# Editing a minibinder against a mycobacterial short-chain alcohol dehydrogenase

The target was a short-chain alcohol dehydrogenase from Mycobacteriaceae.

Target sequence: MTARSLSGKRVVVVGASAGIGKAFAIRAGKEGAQLVVAARRTDKLDEVIAAVGSGTPVVTDVRRPEDCARVAAAARKHLGEVDLLVISTGYAPLKKLGDTDTHDWRDVFETNVVGVHETIRAHLPILTPSAIVAAMSSDSVRNPHSALGAYSSSKAALERCLVSWRLENPGYRFCCVEVSGTVPTDFTSAFDPDVLGEAATEWMSRGLVQASRMTPEDVADVLAGIFSSVVDFPEVGLESLVVKSPSGPLRP

Starting binder sequence: MLSIFDEILKKHDEAGAPIEKANLDTEEDFEKAYKELAEIGKKLGITEGQVELIVKVEYLKVKKENS

Predicted complex (target, then binder):
């Protein structure tokens, strides 16, 4: 038997400019997947395409439904249909709830819930039978972190939405991917360092910081291995994954 | 725990490789700082995850000061 890969699979990655999304897009492309990659920043998408040597970049803000439609249109034009849709977009203001205003809430939900929903809805007509739709959630849903309340609330809403998508669309496979680990992603690049320093102290004191480091590249390699296996077995459902550091937080 | 952060930073500075504004501009700089501090952290019983978060806080402080 030969090793499984994403070679020849038609893959769309939304949120492909940083973190796990970028690492996954590069990994899938190097395995021979046909790619559409979408993110807000043109220069970041060009880096992904250069690293892979092929693929179609689409500049996208998932908060705009017309942008979500444009990604799906590019996927239809360049791929025809889609075997695997990976959505790794995410936004968090690092603020305690008492400091989280209405604009923060709207931005978080427009990105993490509505934007993901619109991306799925736009792709639905071009998904292959039993296609996999994977959306990234967060360990902070189950292990609350100070100053991530709006973010974790949005990811909980996303997780519930994926259950409804699965229920209403049994011909496709909707997978919630919960990732936890250390913080070297662009997700944190906009955080105020004074606020992050205070939050980090609280997180460490509560045992919320993972003992081992996971890189986006290692996570992407694991996900590619899992998805390459699952795409070949349409009768096998993959409803959720939890990818965590093996030496997770210690408990008293 | 906070005092452990100060001790790591102090040990890093004493080794002659301090985390400075000019040395944390890129992802490569971040990785170098993490690796250096992780070795010191092992001696102090500080986990890799904790070290990474400490370096991230310092990385963002440098970027804020340079903007």
């Amino acid at each position: 038997m030969t090793a499984r890969s994403l070679s020849g699979k038609r893959v769309v990655v939304v949120g492909a400019s940083a973190g796990i999304g970028k690492a996954f897009a590069i990994r899938a492309g190097k395995e021979g997947a046909q790619l559409v990659v979408a993110a807000r920043r043109t220069d970041k998408l060009d880096e992904v395409i250069a690293a892979v040597g092929s693929g179609t970049p689409v500049v996208t803000d998932v908060r705009r439904p017309e942008d979500c439609a444009r990604v799906a249109a590019a996927a239809r034009k360049h791929l025809g249909e889609v075997d695997l849709l990976v959505i790794s977009t995410g936004y968090a203001p690092l603020k305690k709830l008492g400091d989280t205003d209405t604009h923060d809430w709207r931005d978080v939900f427009e990105t993490n819930v509505v934007g993901v929903h619109e991306t799925i809805r736009a792709h639905l007509p071009i998904l292959t039978p039993s296609a996999i739709v994977a959306a990234m959630s967060s360990d902070s849903v189950r292990n609350p972190h100070s100053a991530l309340g709006a973010y974790s609330s949005s990811k909980a809403a996303l997780e519930r939405c994926l259950v409804s998508w699965r229920l209403e669309n049994p011909g496709y496979r909707f997978c919630c991917v919960e990732v936890s680990g250390t913080v070297p992603t662009d997700f944190t690049s906009a955080f105020d360092p004074d606020v992050l320093g205070e939050a980090a102290t609280e997180w460490m004191s509560r045992g919320l910081v993972q003992a081992s480091r996971m890189t986006p590249e290692d996570v992407a390699d694991v996900l590619a291995g899992i998805f390459s296996s699952v795409v070949d077995f349409p009768e096998v459902g993959l409803e959720s994954l939890v990818v965590k550091s093996p030496s997770g937080p210690l408990r008293p | 725990m906070l005092s452990i952060f100060d001790e790591i930073l102090k040990k890093h500075d004493e080794a002659g490789a301090p985390i400075e504004k000019a040395n944390l501009d890129t992802e490569e700089d971040f990785e170098k700082a993490y690796k250096e501090l992780a070795e010191i952290g092992k001696k102090l019983g500080i986990t890799e995850g904790q070290v990474e978060l400490i370096v991230k806080v310092e990385y963002l402080k440098v970027k804020k000061e340079n903007s």

All structures and binding effects here are computed estimates that would need testing at the bench.

1. The predicted binding call for Y34F was no change from the starting binder, which served as the template (the best design so far). Tyr34, in the binder's second helix, lay against target Arg213, and phenylalanine did the same. The ring therefore seemed to be enough without its hydroxyl. The edit was not kept.

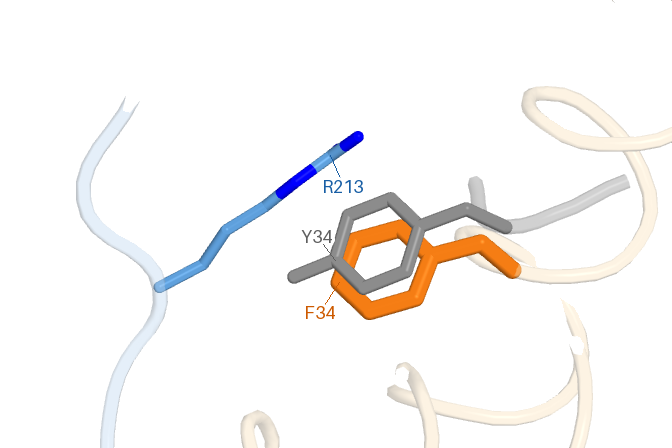
Y34F beside target Arg213, with the old side chain in gray, the new one in orange and target residues in blue. These views use one predicted model apiece and draw its polar contacts as dashes; the text follows the consensus of the predictions, so the two can differ.

2. After E52D, the binder was expected to bind about as before. Glu52, in the third helix, hydrogen-bonded to target Thr182, touched Val183 and formed a salt bridge with Arg213. Aspartate, one carbon shorter, gave up Thr182 but kept the Val183 contact and the salt bridge, which may have been sufficient here. The template stayed the same.

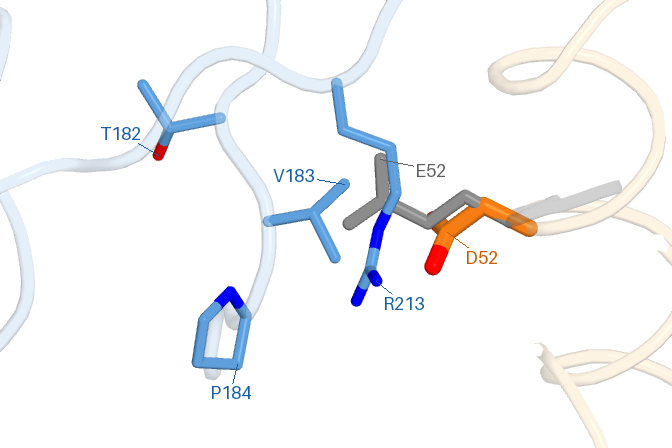
E52D with target Thr182, Val183 and Arg213.

3. The variant carrying L2K and E52D roughly kept its predicted affinity. Binder position 2, just before the first helix, had no lasting contact with the target as either leucine or lysine, so the added charge had no evident partner. Asp52 again paired with target Arg213. Neither edit was adopted.

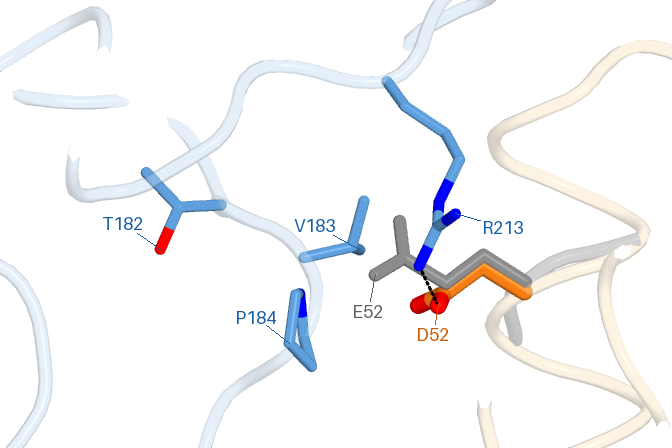
E52D near target Thr182, Val183, Pro184 and Arg213.

4. For Y34F with L53R, the computed verdict was a loss. No reliable bound arrangement emerged, so there were no new contacts to inspect. Leu53, in the third helix, had rested on target Ala200, Trp203 and Met204, a nonpolar patch ill suited to a charge. Since Y34F alone had been neutral, the arginine was the likelier cause. The pair was dropped.

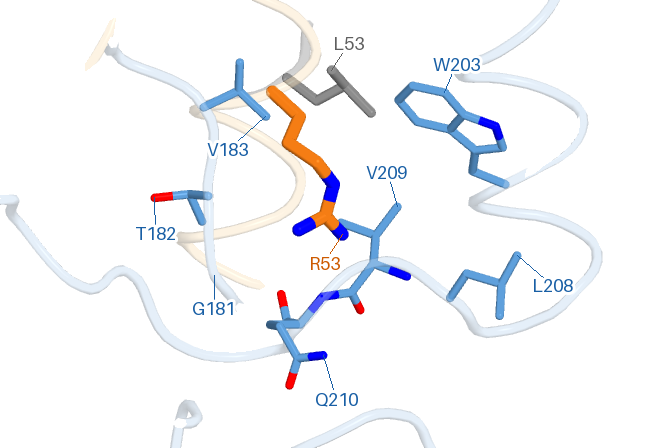
L53R laid onto the template's pose, near target Val183, Trp203 and Val209.

5. In silico, Q50W lowered the expected affinity. Gln50, early in the third helix, had leaned on target Met204 and Val209. Those nonpolar neighbors might seem to invite tryptophan, but the variant could not be placed with confidence. Perhaps the large, rigid ring did not fit where flexible glutamine had. The template kept Gln50.

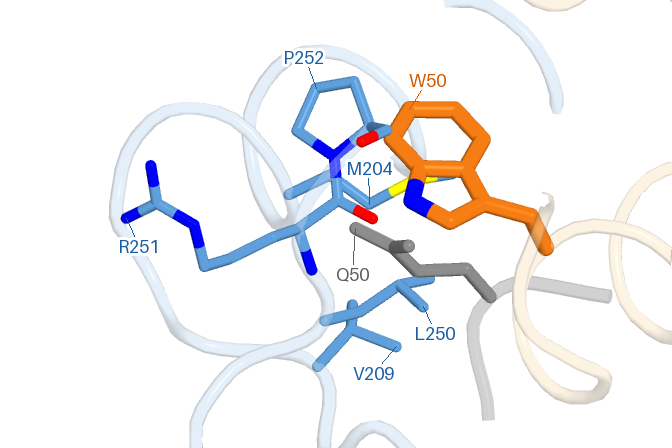
Q50W with target Met204, Val209 and Leu250.

6. The predicted call for K56L was a gain. Lys56, midway along the third helix, had touched and hydrogen-bonded to target Thr188. Leucine lost that bond but nestled among Val183, Thr188 and Leu196, suggesting that this mostly nonpolar spot preferred a compact hydrocarbon to a charge. Binder Phe30, Leu53 and Leu60 also picked up contacts with target Val183, Val209 and Phe191, respectively. This design became the template.

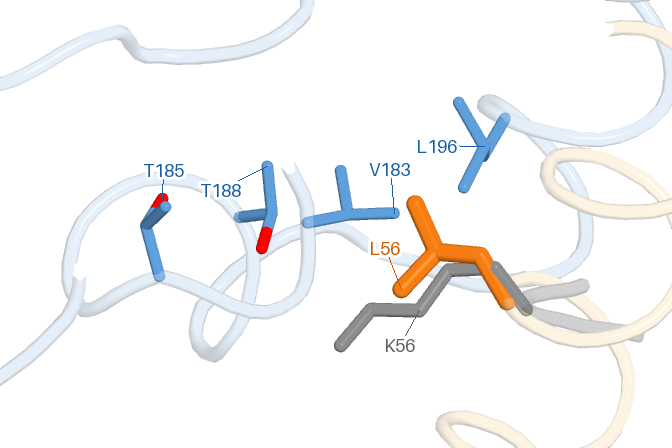
K56L among target Val183, Thr185, Thr188 and Leu196.

7. After Y34F and E52D together, modelled binding was about that of the new template. Binder Phe34 still lay against target Arg213, and Asp52 preserved the salt bridge to it. Binder positions 30 and 52 both lost touch with target Val183, at no clear net cost. Neither edit was carried forward.

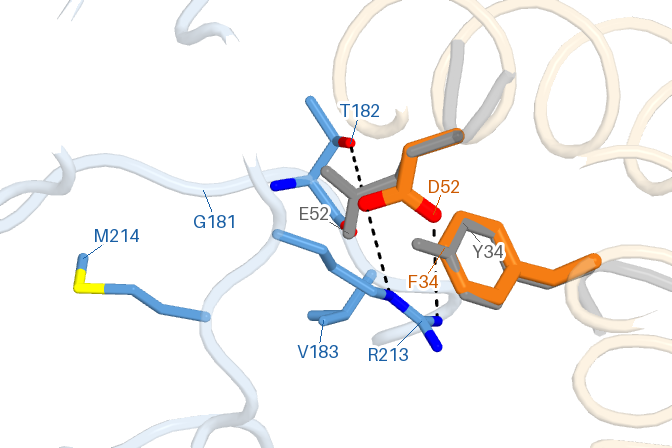
E52D and Y34F with target Thr182, Val183 and Arg213.

8. The variant with K42E and L53Y lost a great deal of predicted affinity and had no dependable pose. Lys42, in the second helix, had made no stable target contact, whereas Leu53 had fitted against target Ala200, Trp203, Met204 and Val209. Crowding by the tyrosine was a plausible cause, although the charge reversal could not be ruled out. Both edits were discarded.

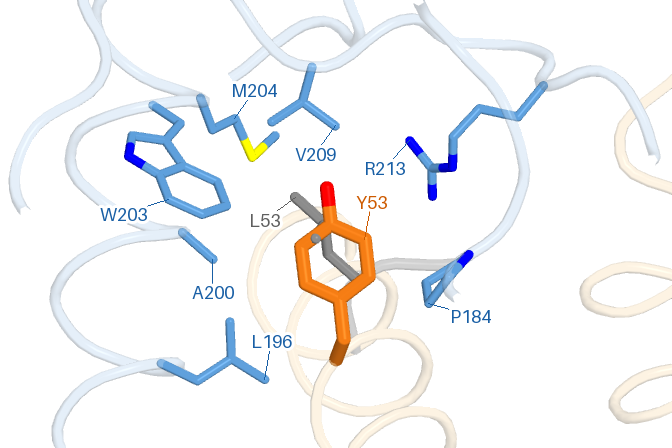
L53Y with target Ala200, Trp203, Met204 and Val209.

9. For E27S with Y34H, the computed verdict was a loss, and the binder's placement became uncertain. In the second helix, Glu27 had touched target Pro184 and Tyr34 had covered Arg213. Serine has less reach, and histidine offers a smaller, more polar ring than tyrosine or phenylalanine. Either could have mattered, and the template stood.

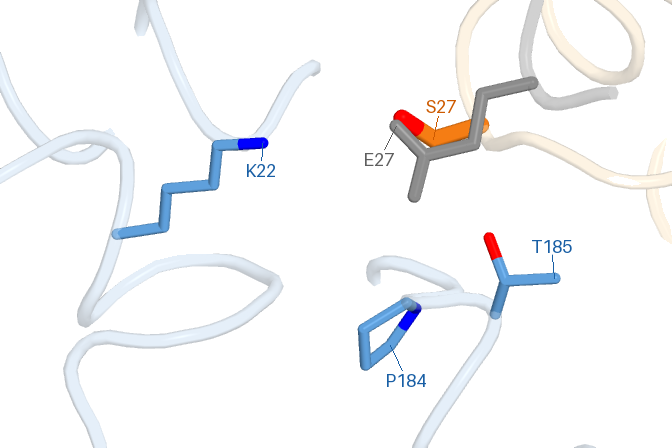
E27S near target Lys22, Pro184 and Thr185.

10. In silico, E52D alone reduced the expected affinity of the Leu56 template. Glu52 had touched target Val183 and formed a salt bridge with Arg213, but the aspartate variant gave no trustworthy complex. The same edit had been tolerated in designs 2, 3 and 7, so its effect seemed to depend on the surrounding sequence, in a way the contacts did not explain. Glutamate stayed.

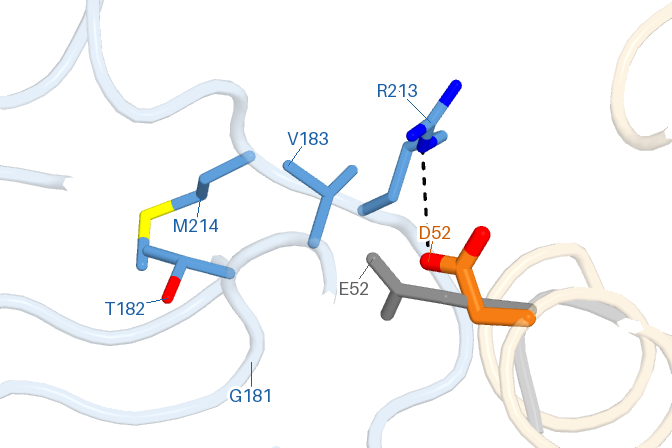
E52D with target Val183, Arg213 and Met214.

11. The predicted call for E48W was a large loss, with no convincing pose. At the start of the third helix, Glu48 had shared a backbone-to-backbone hydrogen bond with target Ala211, touched Ser212 and hydrogen-bonded to the backbone of Arg213. Tryptophan lacks the carboxylate, and its bulk may have prevented such a close approach to this target loop. The edit was set aside.

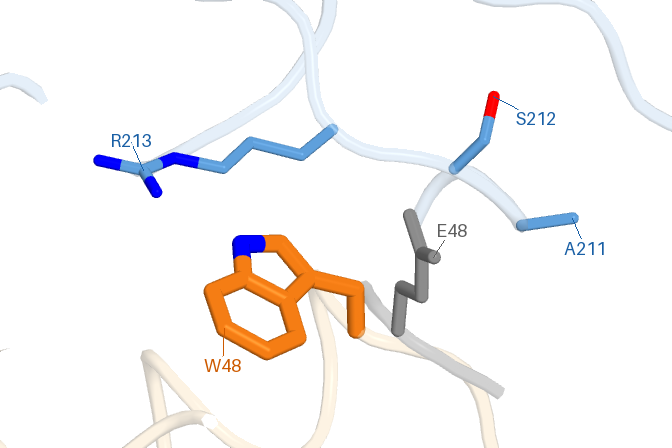
E48W beside target Ala211, Ser212 and Arg213.

12. After E27D and L56Y, the binder was predicted to bind more loosely. Asp27 no longer reached target Pro184. Tyr56 kept leucine's partners, touched Pro184 and added hydrogen bonds to Thr188 and the Ser189 backbone. However, binder Glu48 lost its bond to the target Arg213 backbone, while Leu53 and Leu60 lost target Val209 and Phe191. The larger ring may have gained locally at its neighbors' expense, though the two edits were not separated. Neither was kept.

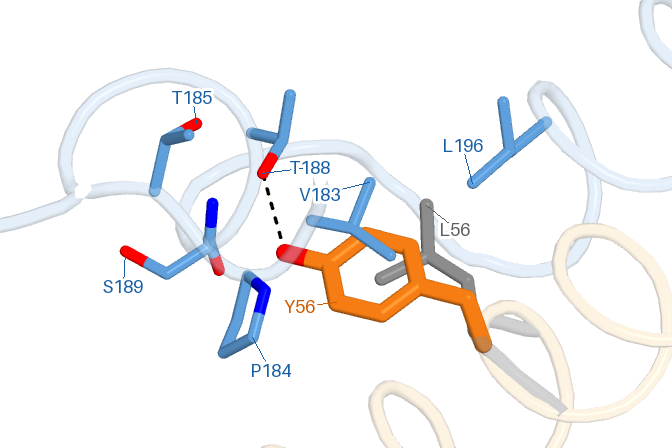
L56Y with target Val183, Pro184, Thr188, Ser189 and Leu196.

13. The variant with E31D and K64H lost much of its computed affinity and could not be positioned reliably. Both edits altered salt bridges: second-helix Glu31 had paired with target Arg213, and third-helix Lys64 with target Asp192. Aspartate shortens the reach of a charge, and histidine is mostly uncharged at neutral pH. Which mattered more was unresolved, and the template was unchanged.

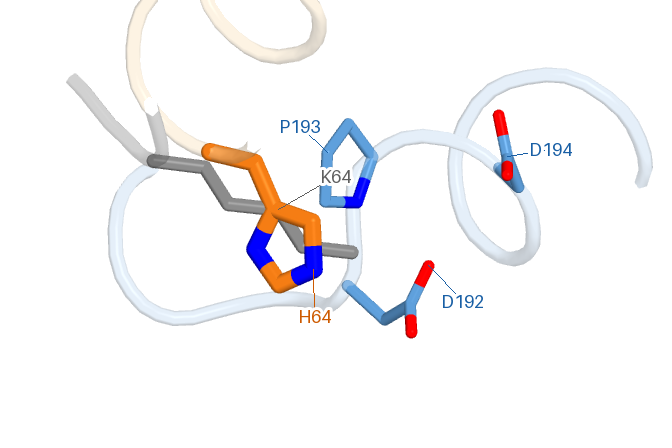
K64H near target Asp192, Pro193 and Asp194.

14. For L53Q, the predicted verdict was a large loss, without a credible bound structure. Glutamine is close to leucine in size, but its amide needs hydrogen-bond partners that the patch of target Ala200, Trp203, Met204 and Val209 would hardly supply. Together with the arginine and tyrosine designs, this isolated edit suggested a need for a nonpolar side chain of moderate size. Leu53 remained.

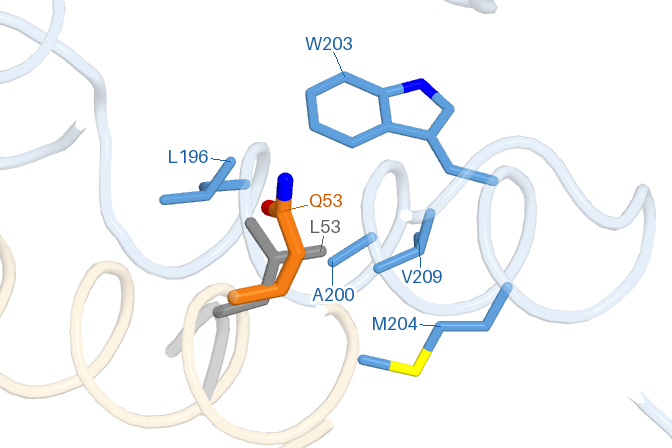
L53Q laid onto the template's pose, among target Ala200, Trp203, Met204 and Val209.

15. In silico, T47I with L60D sharply lowered the expected affinity and left the pose undetermined. Thr47, in the loop before the third helix, had touched target Ala211. Leu60, farther along that helix, had sat against target Ser189, Phe191 and Pro193. A carboxylate on that largely nonpolar surface was probably costly, but the isoleucine could also have contributed. Both edits were dropped.

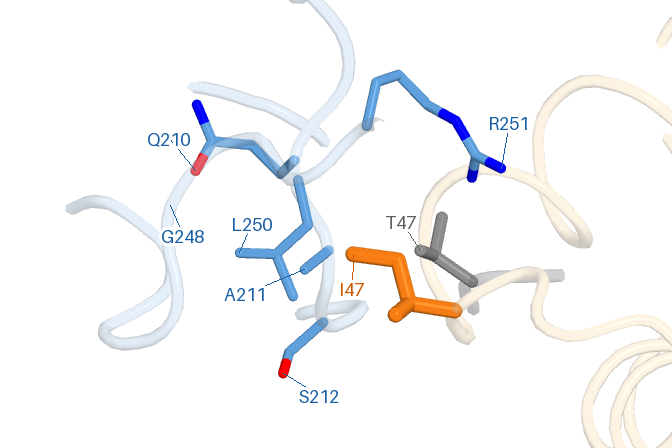
T47I laid onto the template's pose, near target Gln210, Ala211 and Leu250.

16. The predicted call for F30I was a loss. Phe30, in the second helix, had rested on target Val183 and Pro184, while isoleucine made no persistent target contact. Both residues are hydrophobic, so the difference probably lay in shape: isoleucine is shorter, and its branching near the backbone suits helices less well. The template kept Phe30.

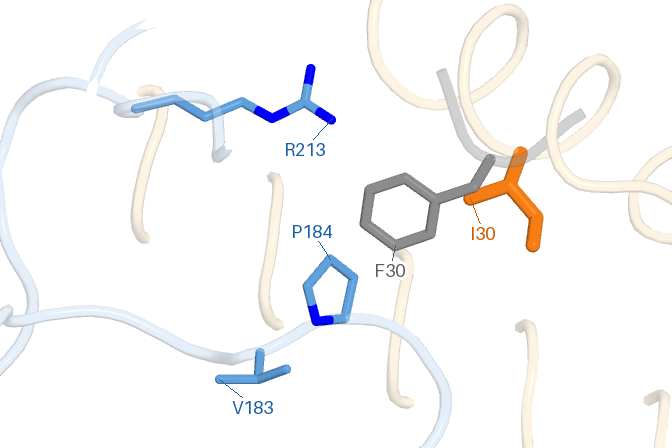
F30I near target Val183, Pro184 and Arg213.

17. After T47S and Q50Y, the binder was expected to bind far more loosely, and no pose was well supported. Serine removed a methyl group from binder Thr47, which had touched target Ala211. Tyrosine replaced Gln50 beside target Met204. The result echoed Q50W and hinted at little room for a ring there, although the serine's share was unknown. The template stood.

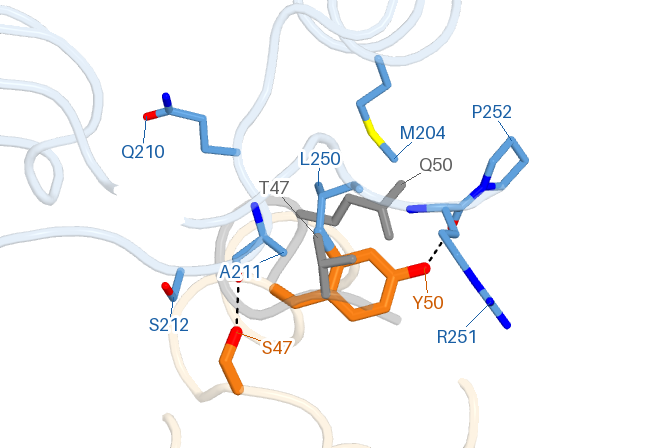
Q50Y and T47S with target Met204, Ala211 and Leu250.

18. The variant with H12F and Y34F gained greatly in predicted affinity. Position 12, in the first helix, had no sustained target contact before or after, and Phe34 lay against target Arg213 as tyrosine had. Binder Ile4 gained a contact with target Thr201, and Glu27 hydrogen-bonded to Thr185 while nearing the like-charged Asp186. Meanwhile, binder Phe30 lost target Val183 and Pro184, and Glu48 lost Ser212. These shifts did not readily explain so large a gain. Phe12 may have improved the binder's own packing, but neither edit was tried alone on this template. Both were kept.

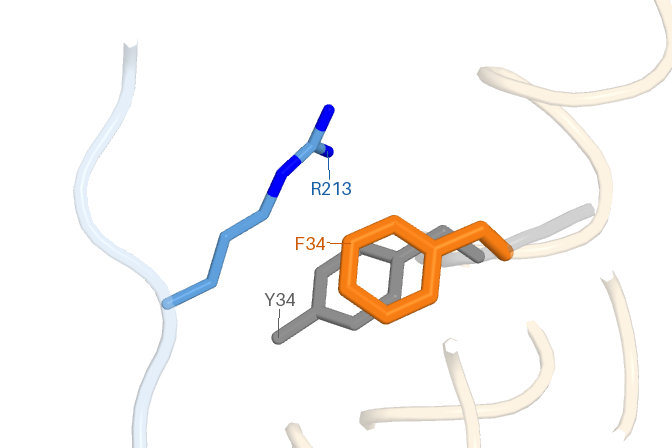
Y34F against target Arg213.

The best design overall was design 18, which carried H12F, Y34F and K56L. Its interface was modelled with confidence, and it was predicted to bind far better than the starting binder.

Final binder sequence: MLSIFDEILKKFDEAGAPIEKANLDTEEDFEKAFKELAEIGKKLGITEGQVELIVLVEYLKVKKENS

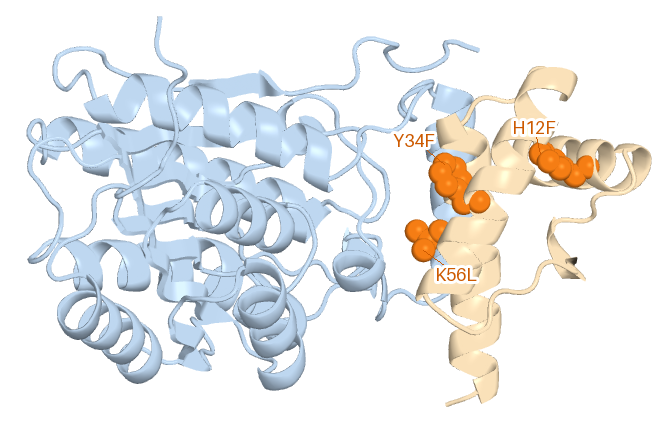
The final complex, with the target in pale blue, the binder in pale orange and side chains that differ from the start as orange spheres.

For this target, the predictions favored a third helix with a compact nonpolar face: Leu53 on target Ala200 and Trp203, Leu56 among Val183, Thr188 and Leu196, and Leu60 on Ser189, Phe191 and Pro193. Single edits supported leucine at 53 and 56, while the evidence for 60 came from a pair.

The predictions also favored surrounding target Arg213 with long acidic side chains at binder positions 31 and 52 and an aromatic ring at 34. Binder Glu48 and Gly49 held the neighboring target loop through backbone hydrogen bonds to Ala211. Phenylalanine was preferred to isoleucine at 30, even though its target contacts disappeared in the best design, and Phe12 was worth retaining alongside Phe34.

The changes to avoid, by these predictions, were bulky rings at binder positions 48 and 50 and polar, charged or oversized side chains at 53. Aspartate at 52 was neutral at best. On weaker evidence from paired edits, the predictions also disfavored tyrosine at 56, aspartate at 60, histidine at 34, and replacing Glu27, Glu31, Thr47 or Lys64 with the residues tried.